The target was general odorant-binding protein 19d-like, from Staphylinoidea.

Target sequence: MHYFTFVYVLVIATLASVQAEDNKVSKEKLREAAMIIVNDCKEKEGASDEDIAALKEHKLPKSEKGLCMIQCLYNTIKIMKDGKFNKAGAIEVSSQALKGDEAKLTKMKEVMNECEKEIGETTGCQVAKLITECIAKHGKEFGITIPHMKSM

Starting nanobody (VHH), numbered sequentially along the chain: QVQLQESGGGLVQAGGSLRLSCAASGHTSSVNIYGWFRQAPGKEREFVGAILWKFGITSYADSVKDRFTISRDNAKNTVYLEMNNLKPEDTAVYYCAAREFGFGSIHSSSDYDYWGQGTQVTVSS

Co-folded model of the target and the binder:
């Protein structure tokens, strides 16, 4: 599985999309804000340094608390809501991440539709893993590559 | 360089609602995060919630999640704390605080540089 910067890219894309034009922040400040959000979720869910190291190595954490940290991140950026997959939020974040590539945007919306079907009403921290794996699986089938951002 | 002034505190019955305001003035562009903290008599100052100003992203302590909401008014440089379904245990002095991005925790009062003088909230049975 290739999750190298996926979570960080989605957080950065969300931050870039919600700031007002007259209040835009630098790229360095976007990364600082992303670090604050990641650390907040780490503290709230009791994730370990090993869970953070897995994320920095572009892997999903294996522990339950590490997956709960990813759920916390997904809730923050609206990919999850009330413990469930939020298709509308996932499309919005993906649209910002794939800005300028209409063909990939169309295919990514199809990916999110398929993931909504596969995940359904499943709830809990494990859904964060299901979302990540589903997007990776169907994204590969549609030939989608989300732009790589440097690890933070 | 940043001045914070809380208002809106008072006495309210259990189950009631109250909205606190935190007006920011001075060099407000130097801060990125606003936090709400509270201190009951004889207790340590405790995190209530925070907002990343320019992003509108919020985080809350578990004890107030789903009852309290932080919002902002960019035009007035004001942060709000909307408190619903108040309980006697919410009785405290409420403080607004501000900091810039960086290392540390948004939950830790020692990581905030600017503080208001506080406003009393009393929730009666």
């Amino acid at each position: 599985m290739h999750y190298f910067t996926f979570v960080y890219v989605l957080v950065i894309a969300t931050l870039a999309s919600v700031q007002a034009e007259d209040n835009k922040v630098s790229k360095e400040k976007l990364r600082e804000a992303a670090m604050i959000i990641v650390n907040d979720c780490k503290e709230k869910e009791g994730a370990s340094d090993e869970d953070i190291a897995a994320l920095k190595e572009h892997k999903l954490p294996k522990s339950e608390k590490g997956l709960c940290m990813i759920q916390c991140l997904y809730n923050t950026i609206k990919i999850m809501k009330d413990g469930k997959f939020n298709k509308a939020g996932a499309i919005e974040v993906s649209s910002q991440a794939l800005k300028g590539d209409e063909a990939k945007l169309t295919k990514m919306k199809e990916v999110m539709n398929e993931c909504e079907k596969e995940i359904g009403e499943t709830t809990g921290c494990q859904v964060a893993k299901l979302i990540t794996e589903c997007i990776a699986k169907h994204g590969k089938e549609f030939g989608i590559t989300i732009p790589h951002m440097k690890s933070m | 360089q940043v001045q914070l002034q809380e208002s809106g505190g008072g006495l309210v019955q259990a189950g009631g609602s109250l909205r606190l305001s935190c007006a920011a003035s001075g060099h407000t562009s130097s801060v990125n995060i606003y936090g709400w903290f509270r201190q009951a008599p004889g207790k340590e100052r405790e995190f209530v919630g925070a907002i990343l100003w320019k992003f509108g992203i919020t985080s809350y302590a578990d004890s107030v999640k789903d009852r309290f909401t932080i919002s902002r008014d960019n035009a007035k440089n004001t942060v709000y704390l909307e408190m619903n379904n108040l309980k006697p245990e919410d009785t405290a002095v409420y403080y607004c605080a501000a900091r810039e991005f960086g290392f540390g925790s948004i939950h830790s009062s020692s990581d905030y540089d600017y503080w208001g003088q506080g406003t009393q909230v009393t929730v009666s049975s």

Every structure and binding outcome described here was computationally predicted, and none was measured.

## Round 1: K54→E

Binder K54, in CDR2, rested against target loop residues N23 and V25. Compared with the starting design, the binder carrying K54→E showed a large gain in predicted affinity and became the baseline. E54 kept the V25 contact, and binder I33 in CDR1 newly packed against target I36. This stretch of the target carries K24, K27 and K29, so removing a positive charge may have eased repulsion, although no new salt bridge appeared.

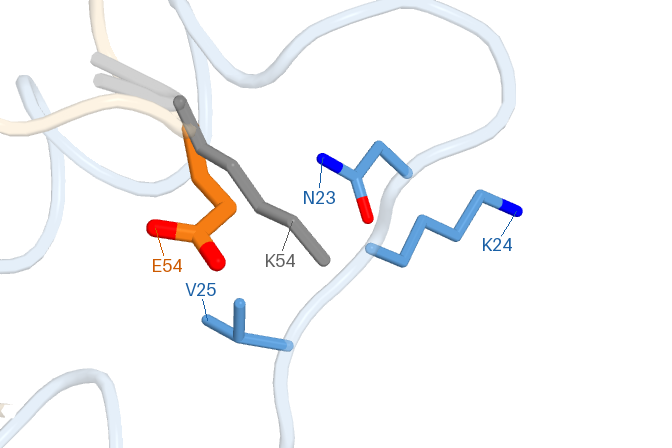
K54→E beside target N23, K24 and V25, with the old side chain in gray, the new one in orange and target residues in blue. Here and below, any dashes link polar atoms that lie close in one sampled model; the discussion ignores those that don't recur across predictions.

## Round 2: F101→E

In CDR3, binder F101 lay against K29, E32 and A33 on a target helix. For predicted binding, F101→E was detrimental, and it was dropped. E101 touched K29 and formed a salt bridge with it, but lost A33 and sat near the negatively charged E32. Repulsion and reduced packing probably outweighed the new ion pair.

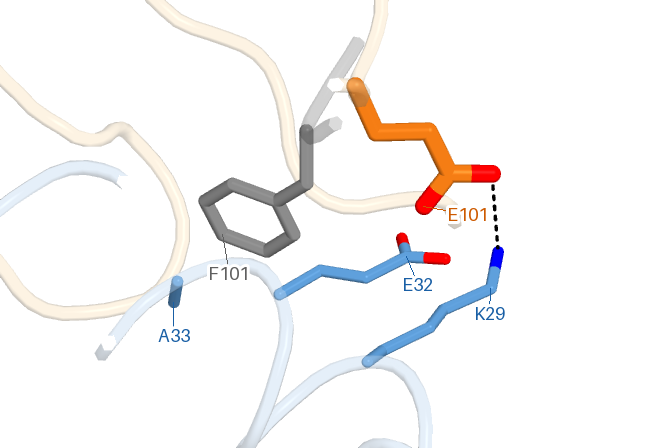
F101→E with target K29, E32 and A33.

## Round 3: I57→T

Binder I57 in CDR2 packed against target I37. With I57→T applied, binding was predicted to weaken greatly, and the baseline stood. The variant could not be placed reliably on the target. Threonine keeps the branched shape of isoleucine but is smaller and polar, which suggested that nonpolar bulk mattered beside I37.

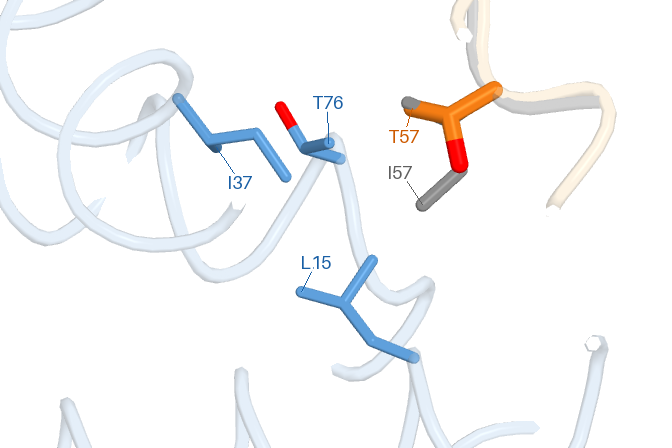
I57→T, superimposed on the baseline pose, with target L15, I37 and T76.

## Round 4: S108→R

Binder S108 in CDR3 made no consistent contact with the target. Judged against the baseline, the S108→R variant's modelled hold was neither firmer nor looser, and serine was retained. Arginine found no lasting partner either, so the position probably lay too far from the target for added length or charge to matter.

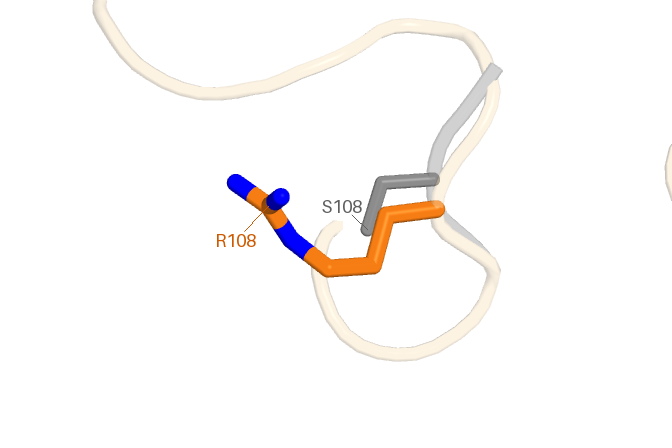
S108→R, with no target residue near enough to be drawn.

## Round 5: E54→S

The baseline's E54 leaned on target V25. Given E54→S, the variant was expected to roughly equal the baseline in binding, and it was not adopted. S54 made a backbone-to-backbone hydrogen bond with target A20 and also bonded to the backbone of target N23. These polar contacts may have compensated for the lost packing, and a negative charge did not appear essential here.

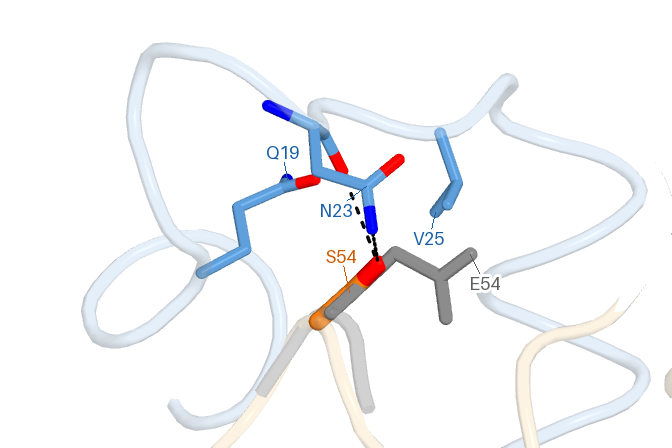
E54→S beside target Q19, N23 and V25.

## Round 6: G102→N

Binder G102 in CDR3 only grazed target E32 and I36. The binder carrying G102→N showed essentially no change in computed affinity, leaving the baseline in place. N102 brushed I36 alone, and the neighbouring binder F101 lost its packing against target K29. The loop apparently had room for a small polar side chain but offered it no useful partner.

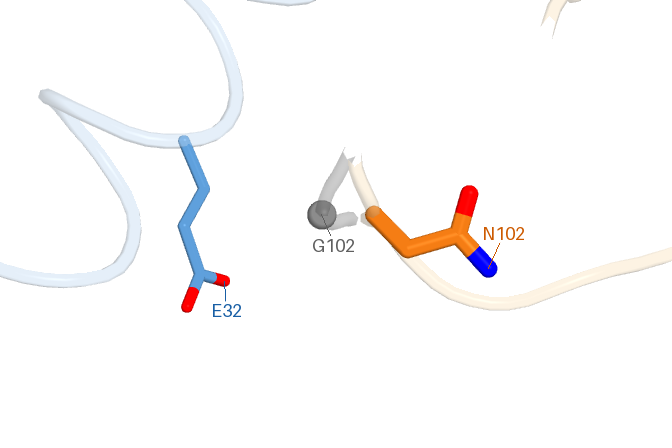
G102→N near target E32.

## Round 7: G104→R

Further along CDR3, binder G104 lightly touched target I36 and N39. For modelled binding, G104→R was neutral, and it was not carried forward. R104 had no persistent target contact, but the surrounding packing shifted. Binder F101 gained target I36 and binder F103 gained target E32 and M35, while binder I33 lost target I36. These gains and losses may have cancelled out.

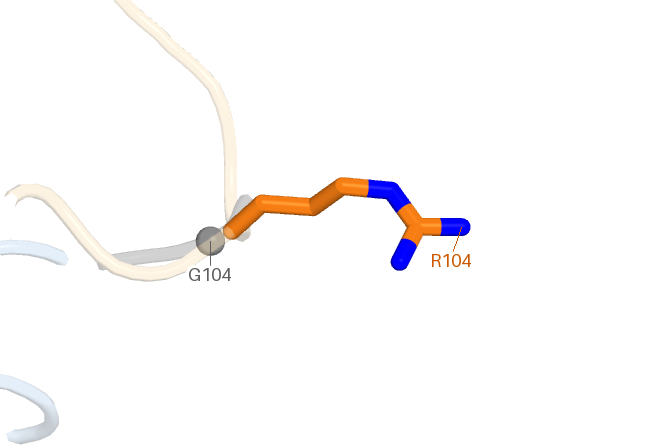
G104→R, with no target residue within drawing range.

## Round 8: E54→G

This mutation removed the binder side chain that rested on target V25. With E54→G applied, the interaction was expected to weaken, so glutamate stayed. G54 made only glancing contact with target V18 and D22. Unlike serine, glycine gained no hydrogen bonds in exchange for the lost packing, and it may also have made CDR2 more flexible.

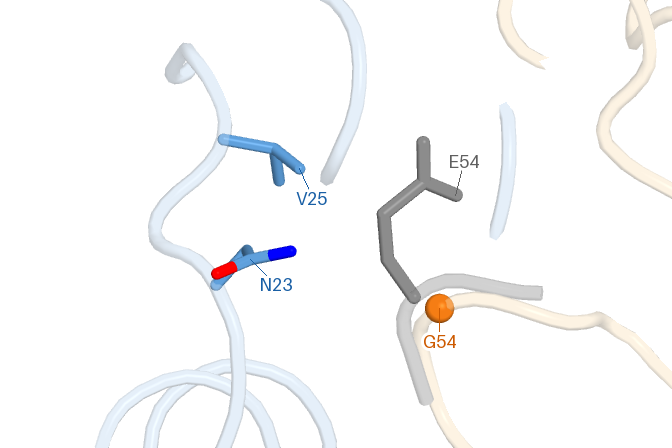
E54→G beside target N23 and V25.

## Round 9: S59→Y

Binder S59 in CDR2 hydrogen-bonded to target D40 and K44. Judged against the baseline, the S59→Y variant's predicted hold was looser, and it was set aside. Y59 packed against D40 but made neither hydrogen bond, and a new salt bridge between binder E100 and target K29 did not make up the difference. The ring probably carried the hydroxyl too far out to serve the same partners.

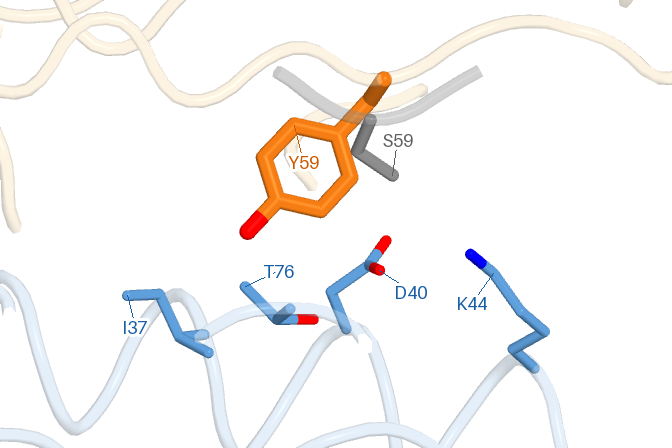
S59→Y among target I37, D40, K44 and T76.

## Round 10: R99→Y

Binder R99 in CDR3 made only marginal contact with target I36. Given R99→Y, the variant was expected to fall short of the baseline in binding, and arginine was kept. Y99 had no stable target contact, although binder L52 gained packing against target A33 and binder F103 against target M35. The contacts did not explain the decline; a role for R99 in shaping CDR3 was one possibility.

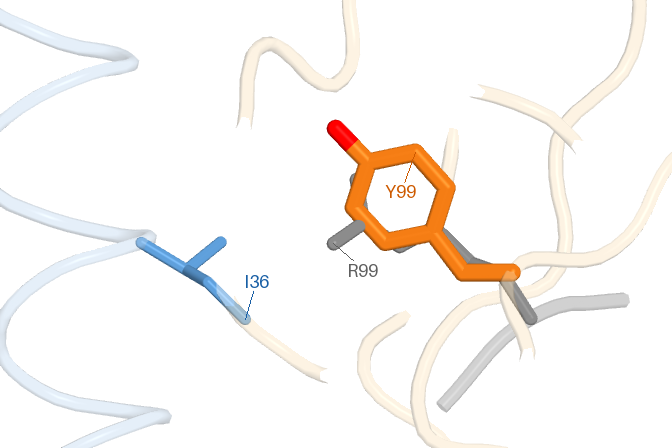
R99→Y near target I36.

## Round 11: L52→A

Binder L52 in CDR2 sat against target I37. Compared with the baseline, the binder carrying L52→A showed a large loss of predicted affinity and was discarded. No dependable binding pose emerged. The methyl group of alanine was probably too short to cover I37, which, together with the result at binder I57, pointed to this hydrophobic spot as an anchor.

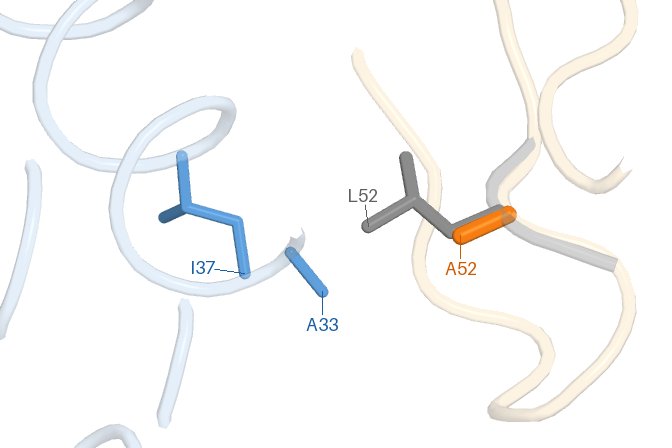
L52→A, superimposed on the baseline pose, with target A33 and I37.

## Round 12: F55→Y

Binder F55 in CDR2 nestled among target L15, V18, Q19, V25, L30 and A33. For computed binding, F55→Y was strongly detrimental, and the baseline was unchanged. Y55 lost V25 but kept the other contacts, a small difference for so large an effect. The added hydroxyl may have crowded this mostly nonpolar pocket, or been buried there without a hydrogen-bond partner.

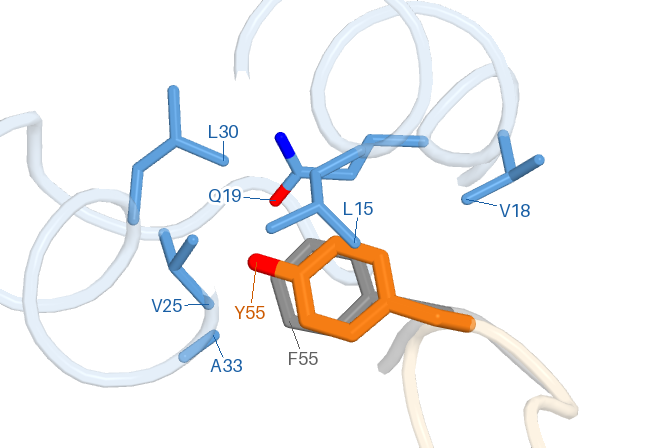
F55→Y among target L15, V18, Q19, V25, L30 and A33.

## Round 13: E54→M

Binder E54, in contact with target V25, was exchanged for a nonpolar residue of similar length. With E54→M applied, binding was predicted to weaken, and the mutation was dropped. M54 packed against target N23 instead of V25. Taken with the lysine, serine and glycine results, this suggested that the site favored a polar side chain without positive charge, and that length alone was insufficient.

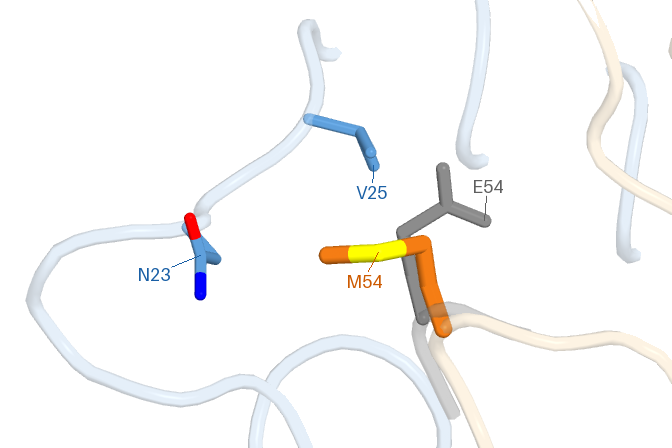
E54→M beside target N23 and V25.

## Round 14: F101→R

The ring of binder F101, which covered target K29, E32 and A33, was replaced by arginine. The F101→R variant's modelled hold was about as firm as the baseline's, and phenylalanine remained. R101 lost A33 but still packed against K29 and E32, forming a salt bridge with E32 while lying near the like charge of K29. Binder L52 gained target A33, and binder E54 traded target V25 for a salt bridge with K29. Arginine may have fared better than glutamate because its longer chain preserved more packing.

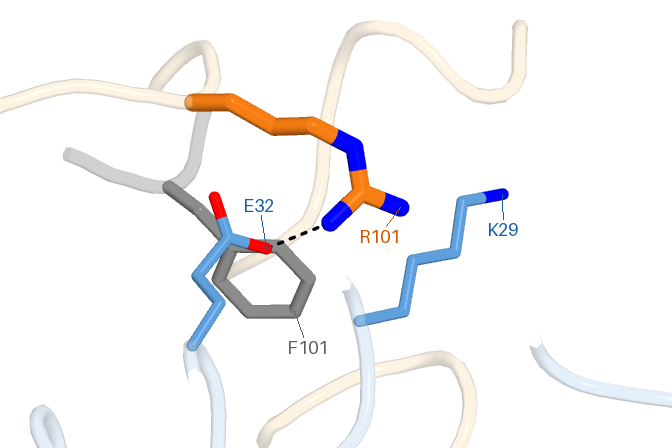
F101→R with target K29 and E32, the baseline binder superimposed on the variant's pose.

## Round 15: I106→R

Binder I106 in CDR3 pressed against target D40. Given I106→R, the variant was expected to fall far short of the baseline in binding, and it was rejected. Its placement on the target was too uncertain to assign contacts. Although target D40 and E43 offered opposite charges nearby, the long, charged side chain may not have fitted the space that isoleucine filled.

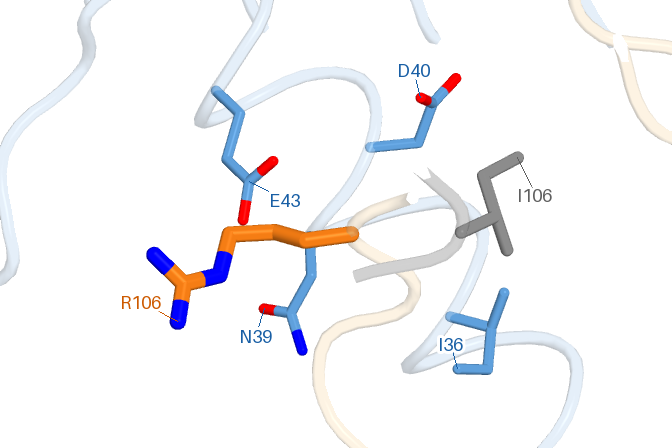
I106→R, superimposed on the baseline pose, with target I36, N39, D40 and E43.

## Round 16: H107→R

Binder H107 in CDR3 hydrogen-bonded to target D40 and lay against target K44. Compared with the baseline, the binder carrying H107→R showed a gain in predicted affinity, and K54→E + H107→R became the new baseline. R107 formed a salt bridge with D40 and still packed against K44. The ion pair probably outweighed both the nearby positive charge of K44 and the loss of the hydrogen bond between K44 and binder S59.

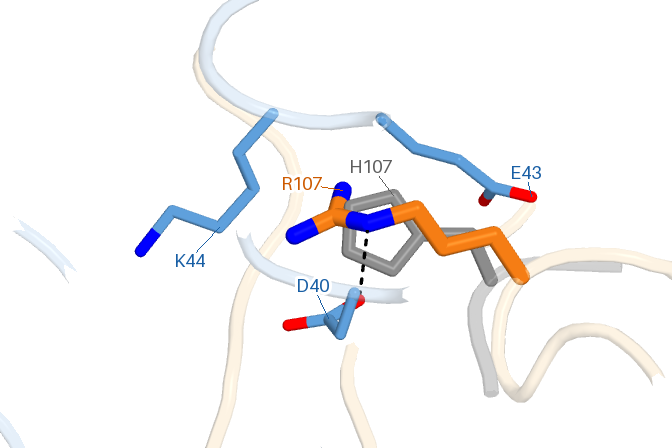
H107→R with target D40, E43 and K44.

## Round 17: F55→L

In the new baseline, binder F55 still contacted target L15, V18, Q19, V25, L30 and A33. For predicted binding, F55→L was detrimental, and it was not kept. L55 reached only L15. Elsewhere, binder I57 gained packing against target I37, while binder I33 lost target I36. Leucine was probably too small to fill the pocket, which, given the tyrosine result, appeared to suit an aromatic ring with no polar tip.

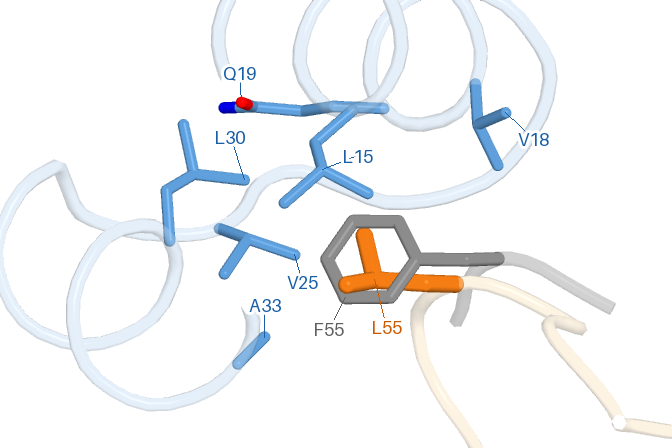
F55→L among target L15, V18, Q19, V25, L30 and A33.

## Round 18: I106→M

Binder I106, resting on target D40, was changed to methionine. With I106→M applied, binding was expected to persist essentially unchanged, and the baseline stood. M106 kept D40 and also reached target I36, without evident benefit. Its tolerance of methionine but not arginine suggested that the position preferred nonpolar side chains, despite the acidic neighbour.

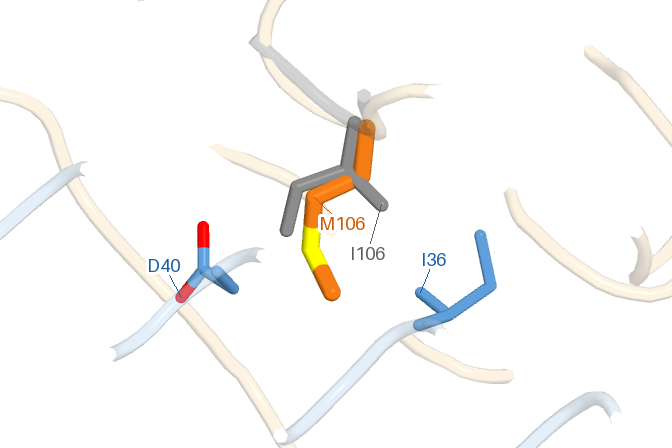
I106→M with target I36 and D40.

## Final design and target preferences

The best design overall carried K54→E + H107→R. It was predicted to bind far better than the starting nanobody, and its interface was modelled with confidence.

Final sequence: QVQLQESGGGLVQAGGSLRLSCAASGHTSSVNIYGWFRQAPGKEREFVGAILWEFGITSYADSVKDRFTISRDNAKNTVYLEMNNLKPEDTAVYYCAAREFGFGSIRSSSDYDYWGQGTQVTVSS

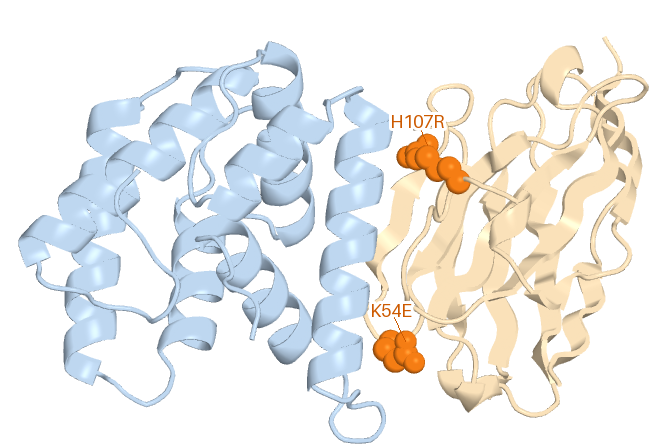
The whole final complex, with the target in pale blue, the binder in pale orange and the side chains that differ from the start as orange spheres.

The predictions favored a hydrophobic anchor in CDR2. Binder F55 filled the pocket formed by target L15, V18, Q19, V25, L30 and A33, and binder L52 covered target I37. Binder I57 lay against target I37 or, in the final complex, T76. Smaller or more polar replacements at these positions all lowered predicted affinity.

Around this anchor, the predictions favored polar side chains matched to their surroundings. Binder position 54 did best with glutamate or serine, rather than lysine, glycine or methionine. Target D40 was well served by the small hydroxyl side chain of binder S59 and a salt bridge from binder R107. The final model also paired binder E100 with target K29, the backbone of binder G104 with target N39, binder S105 with target E43 and binder I33 with target I36, although E100, S105 and I33 were never varied.

Elsewhere in CDR3, the predictions favored a large packing side chain at 101 (phenylalanine or arginine), a nonpolar one at 106 (isoleucine or methionine) and arginine over tyrosine at 99. The mutations tried at 102, 104 and 108 made little difference. An opposite charge nearby on the target was not enough to justify a charged residue, and the predictions argued against both glutamate at 101 and arginine at 106.